# Shaping a minibinder against archaeal NusA

The surface covered here belongs to the probable transcription termination protein NusA from a Hadesarchaea archaeon. It runs from a hydrophobic patch between helices, across a ridge rich in lysine and arginine, to an acidic strand and nearby loops.

Target sequence: MSITLSEEEMRYISLLEMVSGVKARDCIFSEEENRLIFLVEKELVGLCVGKNGRHIKKLRRLLGKEVEVVGYSEDPEEFLRLLFAPVQLSSLTLTEEDGKKVAVVEVRPQEKGLAIGKAGARIKRAKKLAQRNLGIHNIIIR

Starting 77-residue minibinder: QPLPPGMTWAQIFARARREMEQEDEEEDENADTKYFMGGILVVRSPDGELRVATPEEEEEYDEEFEREQAEAAAAAQ

Predicted complex (target, then binder):
Amino acid sequence: MSITLSEEEMRYISLLEMVSGVKARDCIFSEEENRLIFLVEKELVGLCVGKNGRHIKKLRRLLGKEVEVVGYSEDPEEFLRLLFAPVQLSSLTLTEEDGKKVAVVEVRPQEKGLAIGKAGARIKRAKKLAQRNLGIHNIIIR
Amino acid sequence: QPLPPGMTWAQIFARARREMEQEDEEEDENADTKYFMGGILVVRSPDGELRVATPEEEEEYDEEFEREQAEAAAAAQ
């Protein structure tokens, strides 16, 4: 499992480290949400955000973009739950199809729209982070 | 992903360094904090309770963000 970071992504990660003291594991941009998303160890999310969100507020001002911090876990089930928080998963199954890892998740029916997100933005960024960091080829919401 | 208009990475890092040298302003520790979690705006109370922001709170948040961007653009010229 390897993560290839572009020069721009490395610069975003460096800026986050300067502001917060936390080195992110990954950084992606969600075009649909116009949002920069940093992946940090789950134990460091609070430090990264800062008291009352002060670190994220500084980054937002400096970059002119919304900024979000997501927690990473080496446990695939926990990571998937972190990717969809605050929406709770009512069930989660990790399986393989044609030798590729697939996550099948369920949410409460009334929250399915939230889990997918406007224009599919939420599920799309969750898939990208899961693929890059845990080799999960796809996520299916039922 | 484009940087803010008129900004280079060198300027961004220089501004960040300058802001880090300044003392942090006190924030209202009894106020709710809004931030994105999994792409959803949440409100965290001072006692740590979390809830999803209402549509009205999302609109207020977006308006505040736009005001901050407009002020930053005006200051950068």

Structures and outcomes alike come from computational prediction, not from an assay. Each round applies one or more swaps to the running best binder.

## 1. D24N

Binder Asp24, in the loop after the first helix, forms salt bridges with target Arg54 and Lys58. The predicted interface with D24N is about as good as the starting one, so the swap is set aside. Asn24 holds no lasting contact, which suggests these bridges contribute little overall.

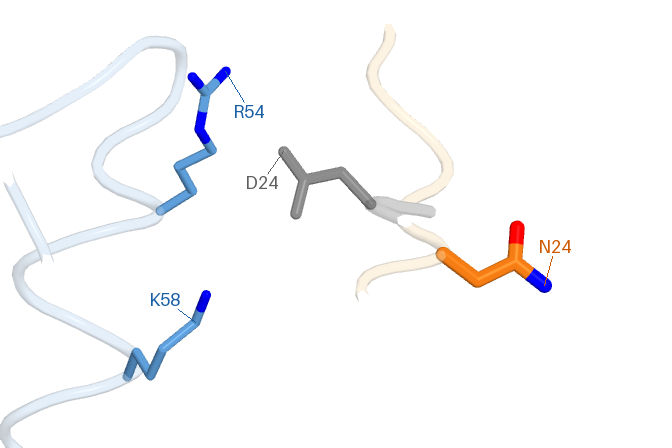
D24N beside target Arg54 and Lys58, with the old side chain gray, the new one orange and target residues blue. Only one of the repeated predictions is pictured each time, with dashes for its possible hydrogen bonds; some don't hold up in repeat predictions, and the text doesn't count them.

## 2. E26P

Glu26, in the same binder loop, has no persistent target partner. Taken on its own, E26P appears to favor predicted binding and is kept. Pro26 has no partner either, so contacts do not explain the gain; proline may restrict the loop to a useful shape.

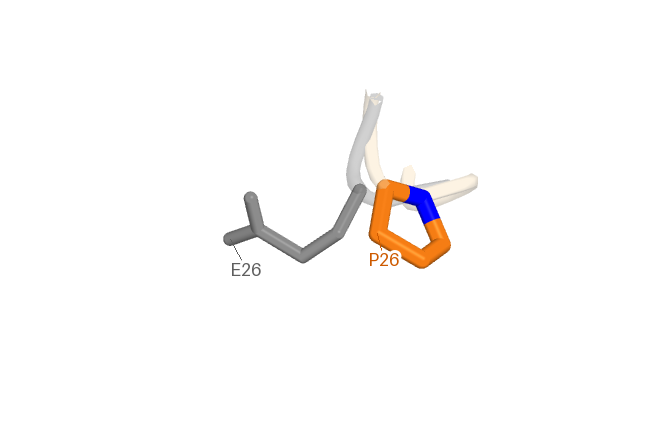
E26P, with no target residue near enough to draw.

## 3. I12M

Ile12, on the binder's first helix, rests against target Leu15. In modelled binding, the I12M variant is essentially unchanged, and isoleucine stays. Met12 also reaches target Leu62 and Leu63, but binder Trp9 loses Leu63, so one hydrophobic contact may simply replace another.

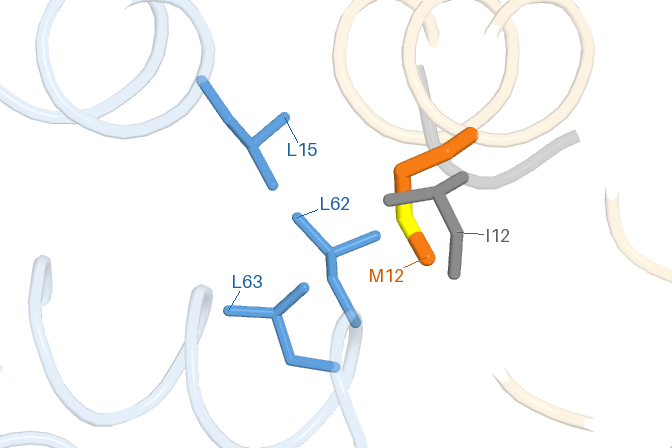
I12M with target Leu15, Leu62 and Leu63.

## 4. Q1T

The binder's N-terminal Gln1 hydrogen-bonds through its backbone to target Tyr12. The binder bearing Q1T is expected to stick about as well as the running best, which stands. Thr1 gives up that bond and lies against target Phe29 and Lys65, apparently an even trade.

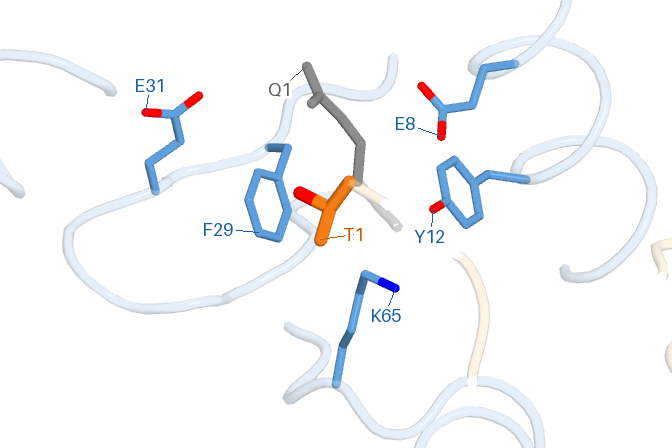
Q1T with target Glu8, Tyr12, Phe29, Glu31 and Lys65.

## 5. E27I

Binder loop residue Glu27 touches target Asn52. Think of E27I as a predicted upgrade to binding; it joins the running best. Ile27 leans on target Lys51, while the backbones of binder Glu25 and Asp28 gain hydrogen bonds to target Arg54 and Asn52, respectively. The branched side chain may suit lysine's hydrocarbon stem and help seat the loop.

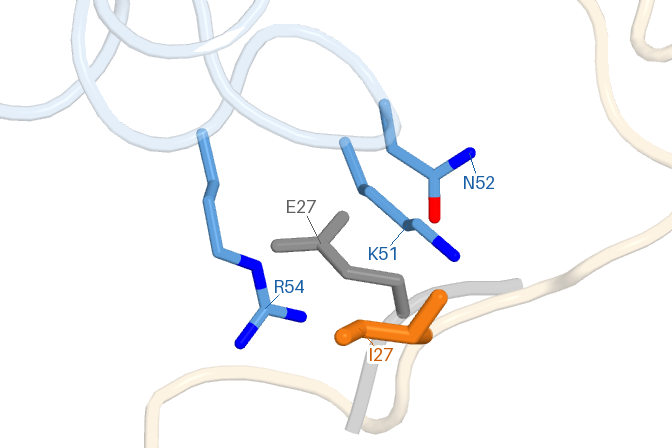
E27I near target Lys51, Asn52 and Arg54, with the old binder overlaid on the new pose.

## 6. F65L

Phe65, on the binder's second helix, lies across target Arg60, Lys65 and Glu66. Computed binding is diminished by F65L, and the swap is dropped. Leu65 retains only Arg60, and several contacts elsewhere rearrange. A flat ring probably spans this site better than a branched aliphatic group.

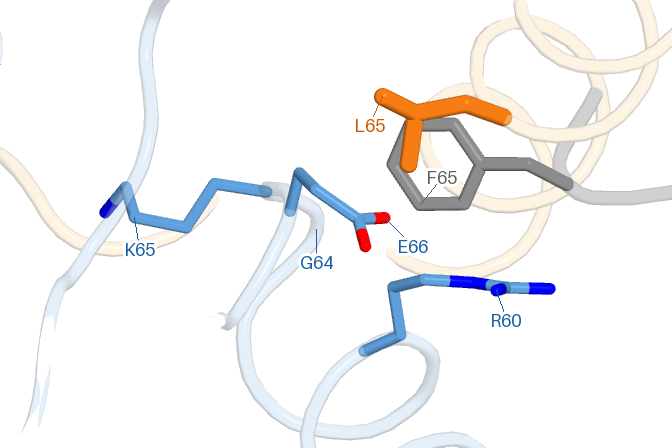
F65L with target Arg60, Gly64, Lys65 and Glu66.

## 7. E19P/F36W

Binder Glu19, in the first helix, pairs with target Arg61, while binder Phe36, in the first strand, contacts target Arg35 and Glu68. The predicted interface with E19P/F36W is likely worse than the running best's, and neither swap is kept.

Pro19 loses the salt bridge, and binder Ala16 and Met20 lose target Leu62 and Val19, respectively. Trp36 keeps the old partners and adds a hydrogen bond to target Glu66. Proline distorting the helix is plausible, but neither swap is tested alone.

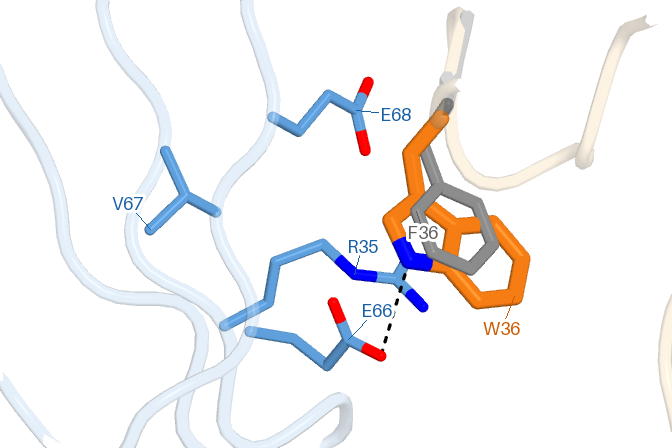
F36W with target Arg35, Glu66, Val67 and Glu68.

## 8. Q1P

Binder Gln1 now touches target Tyr12 and Phe29, with its backbone bonded to the tyrosine. By itself, Q1P appears neutral for predicted binding and is not adopted. Pro1 touches both rings and target Lys65 but lacks the hydrogen bond, again suggesting a tolerant terminus.

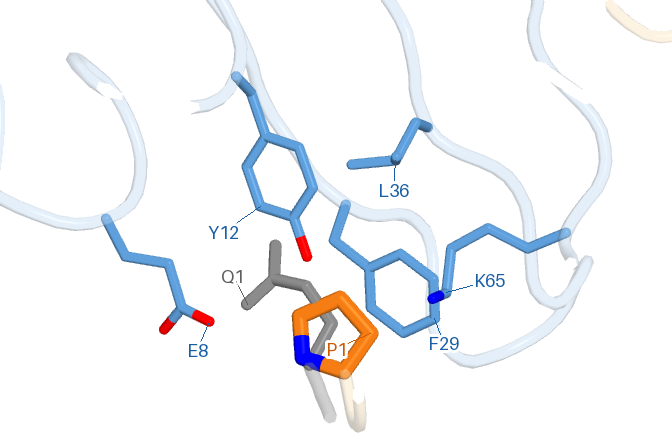
Q1P with target Glu8, Tyr12, Phe29, Leu36 and Lys65.

## 9. R44V

Arg44, on the binder's second strand, makes no sustained contact with NusA. As for computed binding, the R44V variant is about the same, so arginine remains. Val44 is equally unengaged, as expected for a position outside the interface.

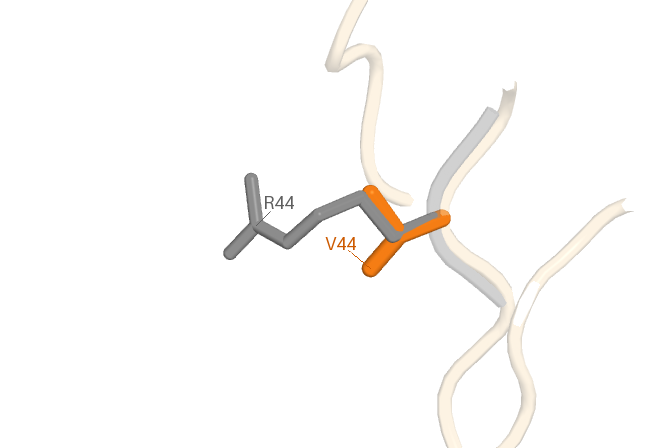
R44V, with no target residue within drawing range.

## 10. E64P

Glu64, in the binder's second helix, forms a salt bridge with target Lys57. With E64P, the binder is predicted to hold on far less well than the running best, and the swap is discarded. Pro64 has no partner, binder Glu68 loses its contact with target Arg61, and the loop hydrogen bonds from round 5 disappear. Proline cannot donate a helical hydrogen bond, so the damage probably extends beyond the missing charge.

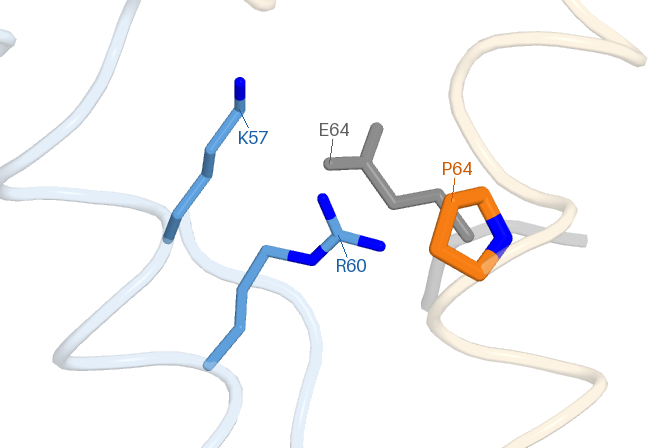
E64P with target Lys57 and Arg60.

## 11. G38L

Gly38, in the turn between the binder's strands, makes backbone hydrogen bonds to target Glu68 and Arg122. G38L amounts to a downgrade in modelled binding, so glycine stays. Leu38 contacts target Leu83, Phe84 and Arg122 and keeps the Glu68 bond, while the Arg122 bond passes to binder Gly39. Despite the added packing, the turn may need glycine's backbone freedom.

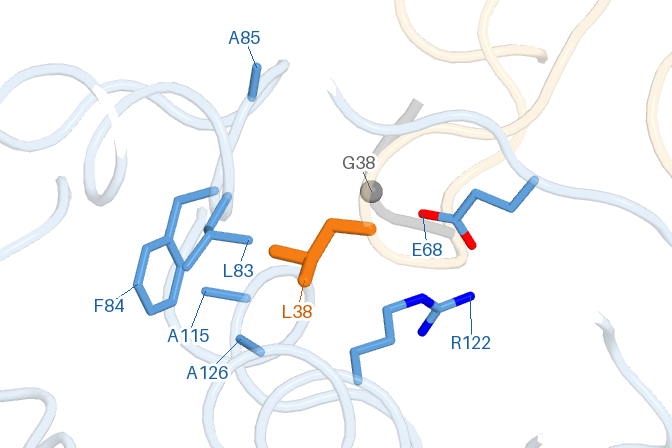
G38L among target residues including Glu68, Leu83, Phe84 and Arg122.

## 12. I12V

Binder Ile12 still sits against target Leu15. Predicted binding is largely unaffected by I12V, and the running best stands. Val12 preserves that contact, so the extra methyl group seems dispensable, although binder Arg17 loses touch with target Met18.

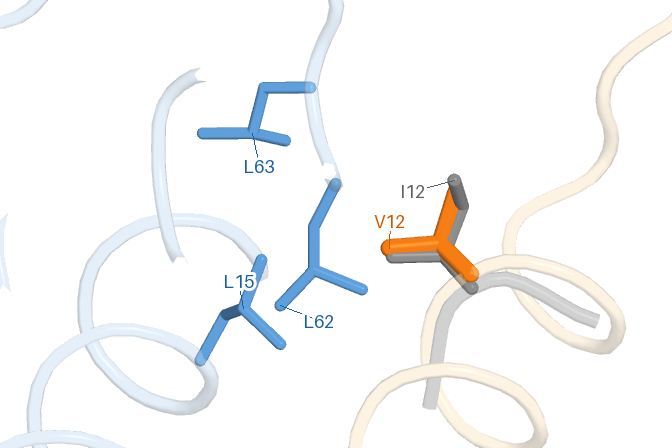
I12V with target Leu15, Leu62 and Leu63.

## 13. I12V/Y61H

Binder Ile12 meets target Leu15, and Tyr61, on the binder's second helix, touches and hydrogen-bonds to target Arg60. The computed interface with I12V/Y61H is likely better than the running best's, and both swaps carry forward.

Val12 keeps target Leu15, while His61 trades Arg60 for a hydrogen bond to target Glu66. Since I12V alone is neutral, Y61H probably supplies the gain, perhaps because the smaller ring places a donor conveniently beside the carboxylate.

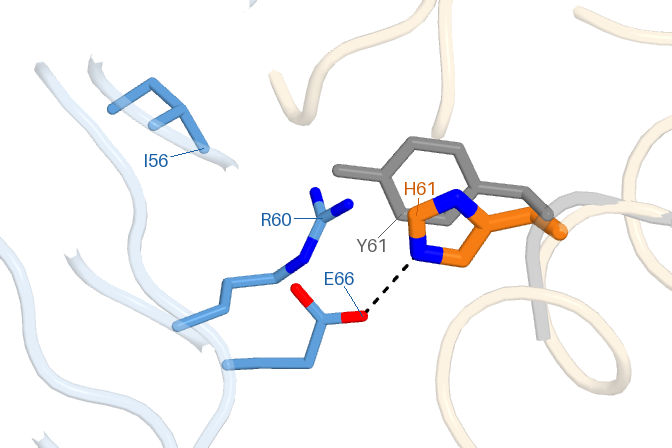
Y61H with target Ile56, Arg60 and Glu66.

## 14. A75E

Ala75, near the end of the binder's second helix, has no regular target contact. On its own, A75E looks neutral for predicted binding and is left out. Glu75 forms a salt bridge with target Arg61, but an exposed ion pair may barely repay the cost of shedding water.

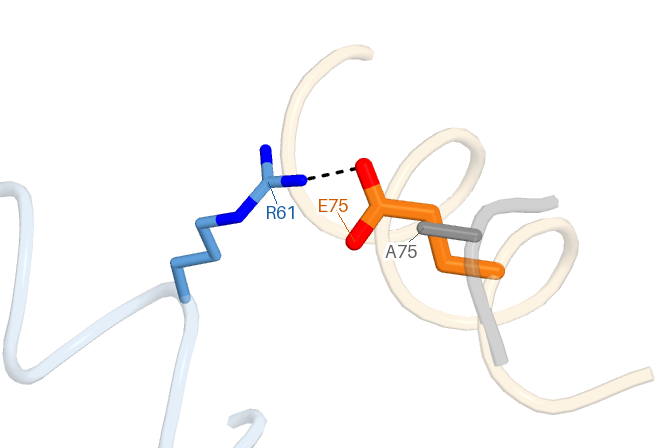
A75E with target Arg61.

## 15. F65H

Binder Phe65 still spans target Arg60, Lys65 and Glu66. In modelled binding, the F65H variant is improved and becomes the running best. His65 stays against Lys65 and Glu66 and hydrogen-bonds to the latter's backbone, while binder Glu64 gains a salt bridge to target Arg60. Histidine seems to preserve the flat shape that leucine lacks while adding a polar anchor.

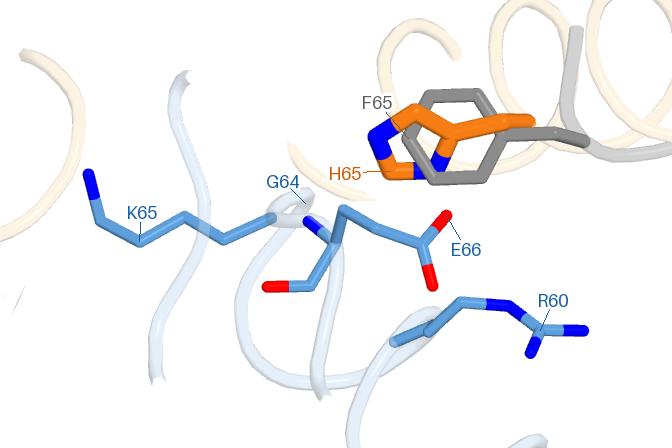
F65H with target Arg60, Gly64, Lys65 and Glu66.

## 16. E19M

Glu19, in the binder's first helix, is salt-bridged to target Arg61. Predicted binding is enhanced by E19M, which is kept. Met19 nestles among target Lys58, Arg61 and Leu62; binder Glu71 takes up a bridge to Arg61, and binder Met7 reaches target Leu63. Methionine probably suits the leucine and the nonpolar stems of the basic residues and, unlike proline, is comfortable in a helix.

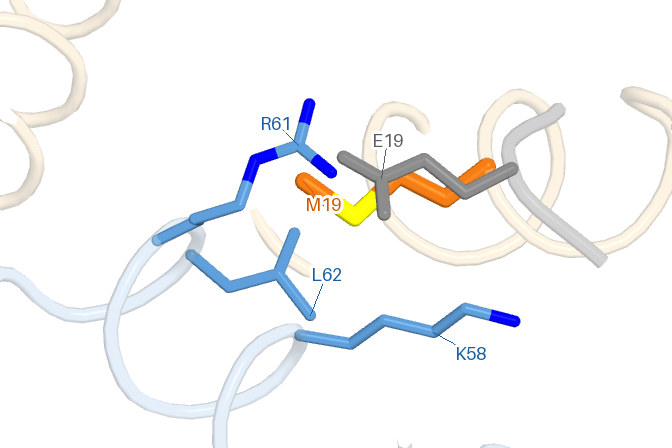
E19M with target Lys58, Arg61 and Leu62.

## The resulting design

The overall best carries I12V/E19M/E26P/E27I/Y61H/F65H. Its interface is confidently modelled, and its predicted binding is far better than that of the starting design.

Final sequence: QPLPPGMTWAQVFARARRMMEQEDEPIDENADTKYFMGGILVVRSPDGELRVATPEEEEEHDEEHEREQAEAAAAAQ

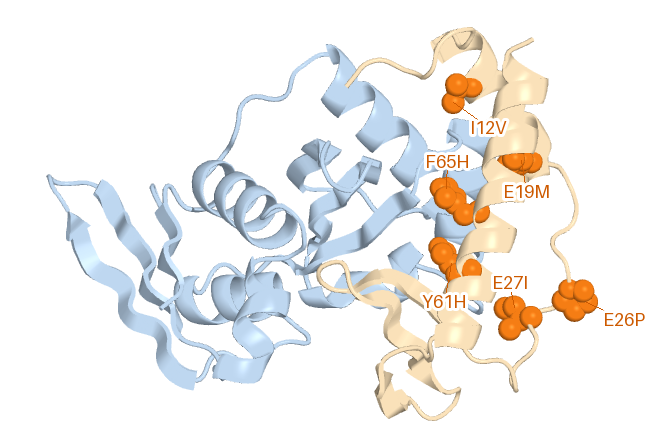
The final complex, with NusA pale blue, the binder pale orange and side chains that differ from the start as orange spheres.

## What this target wants from a binder

The predictions favor a hydrophobic face on the binder's first helix. Trp9, Phe13, Ala16 and Met20, never varied here, cover the patch around target Tyr12, Leu15, Val19 and Leu62. Binder position 12 accepts valine, isoleucine or methionine, and position 19 prefers methionine to glutamate. In the following loop, the favored residues are proline at 26 and isoleucine at 27, the latter beside target Lys51.

Around target Glu66, the predictions favor small polar rings, with histidine at binder positions 61 and 65. Binder Glu64, Glu68 and Glu71 pair with target Arg60 and Arg61. The glycine turn at binder positions 38 and 39 offers its backbone to target Glu68, flanked by the binder's hydrophobic Phe36, Met37 and Ile40.

The predictions argue against leucine at binder positions 38 and 65 and against proline within the contacting helices, most clearly at 64. The swaps tried at 1, 24, 44 and 75 matter little. Although this surface is highly charged, adding or removing an exposed salt bridge need not change predicted binding; side-chain fit and backbone shape appear to count for more.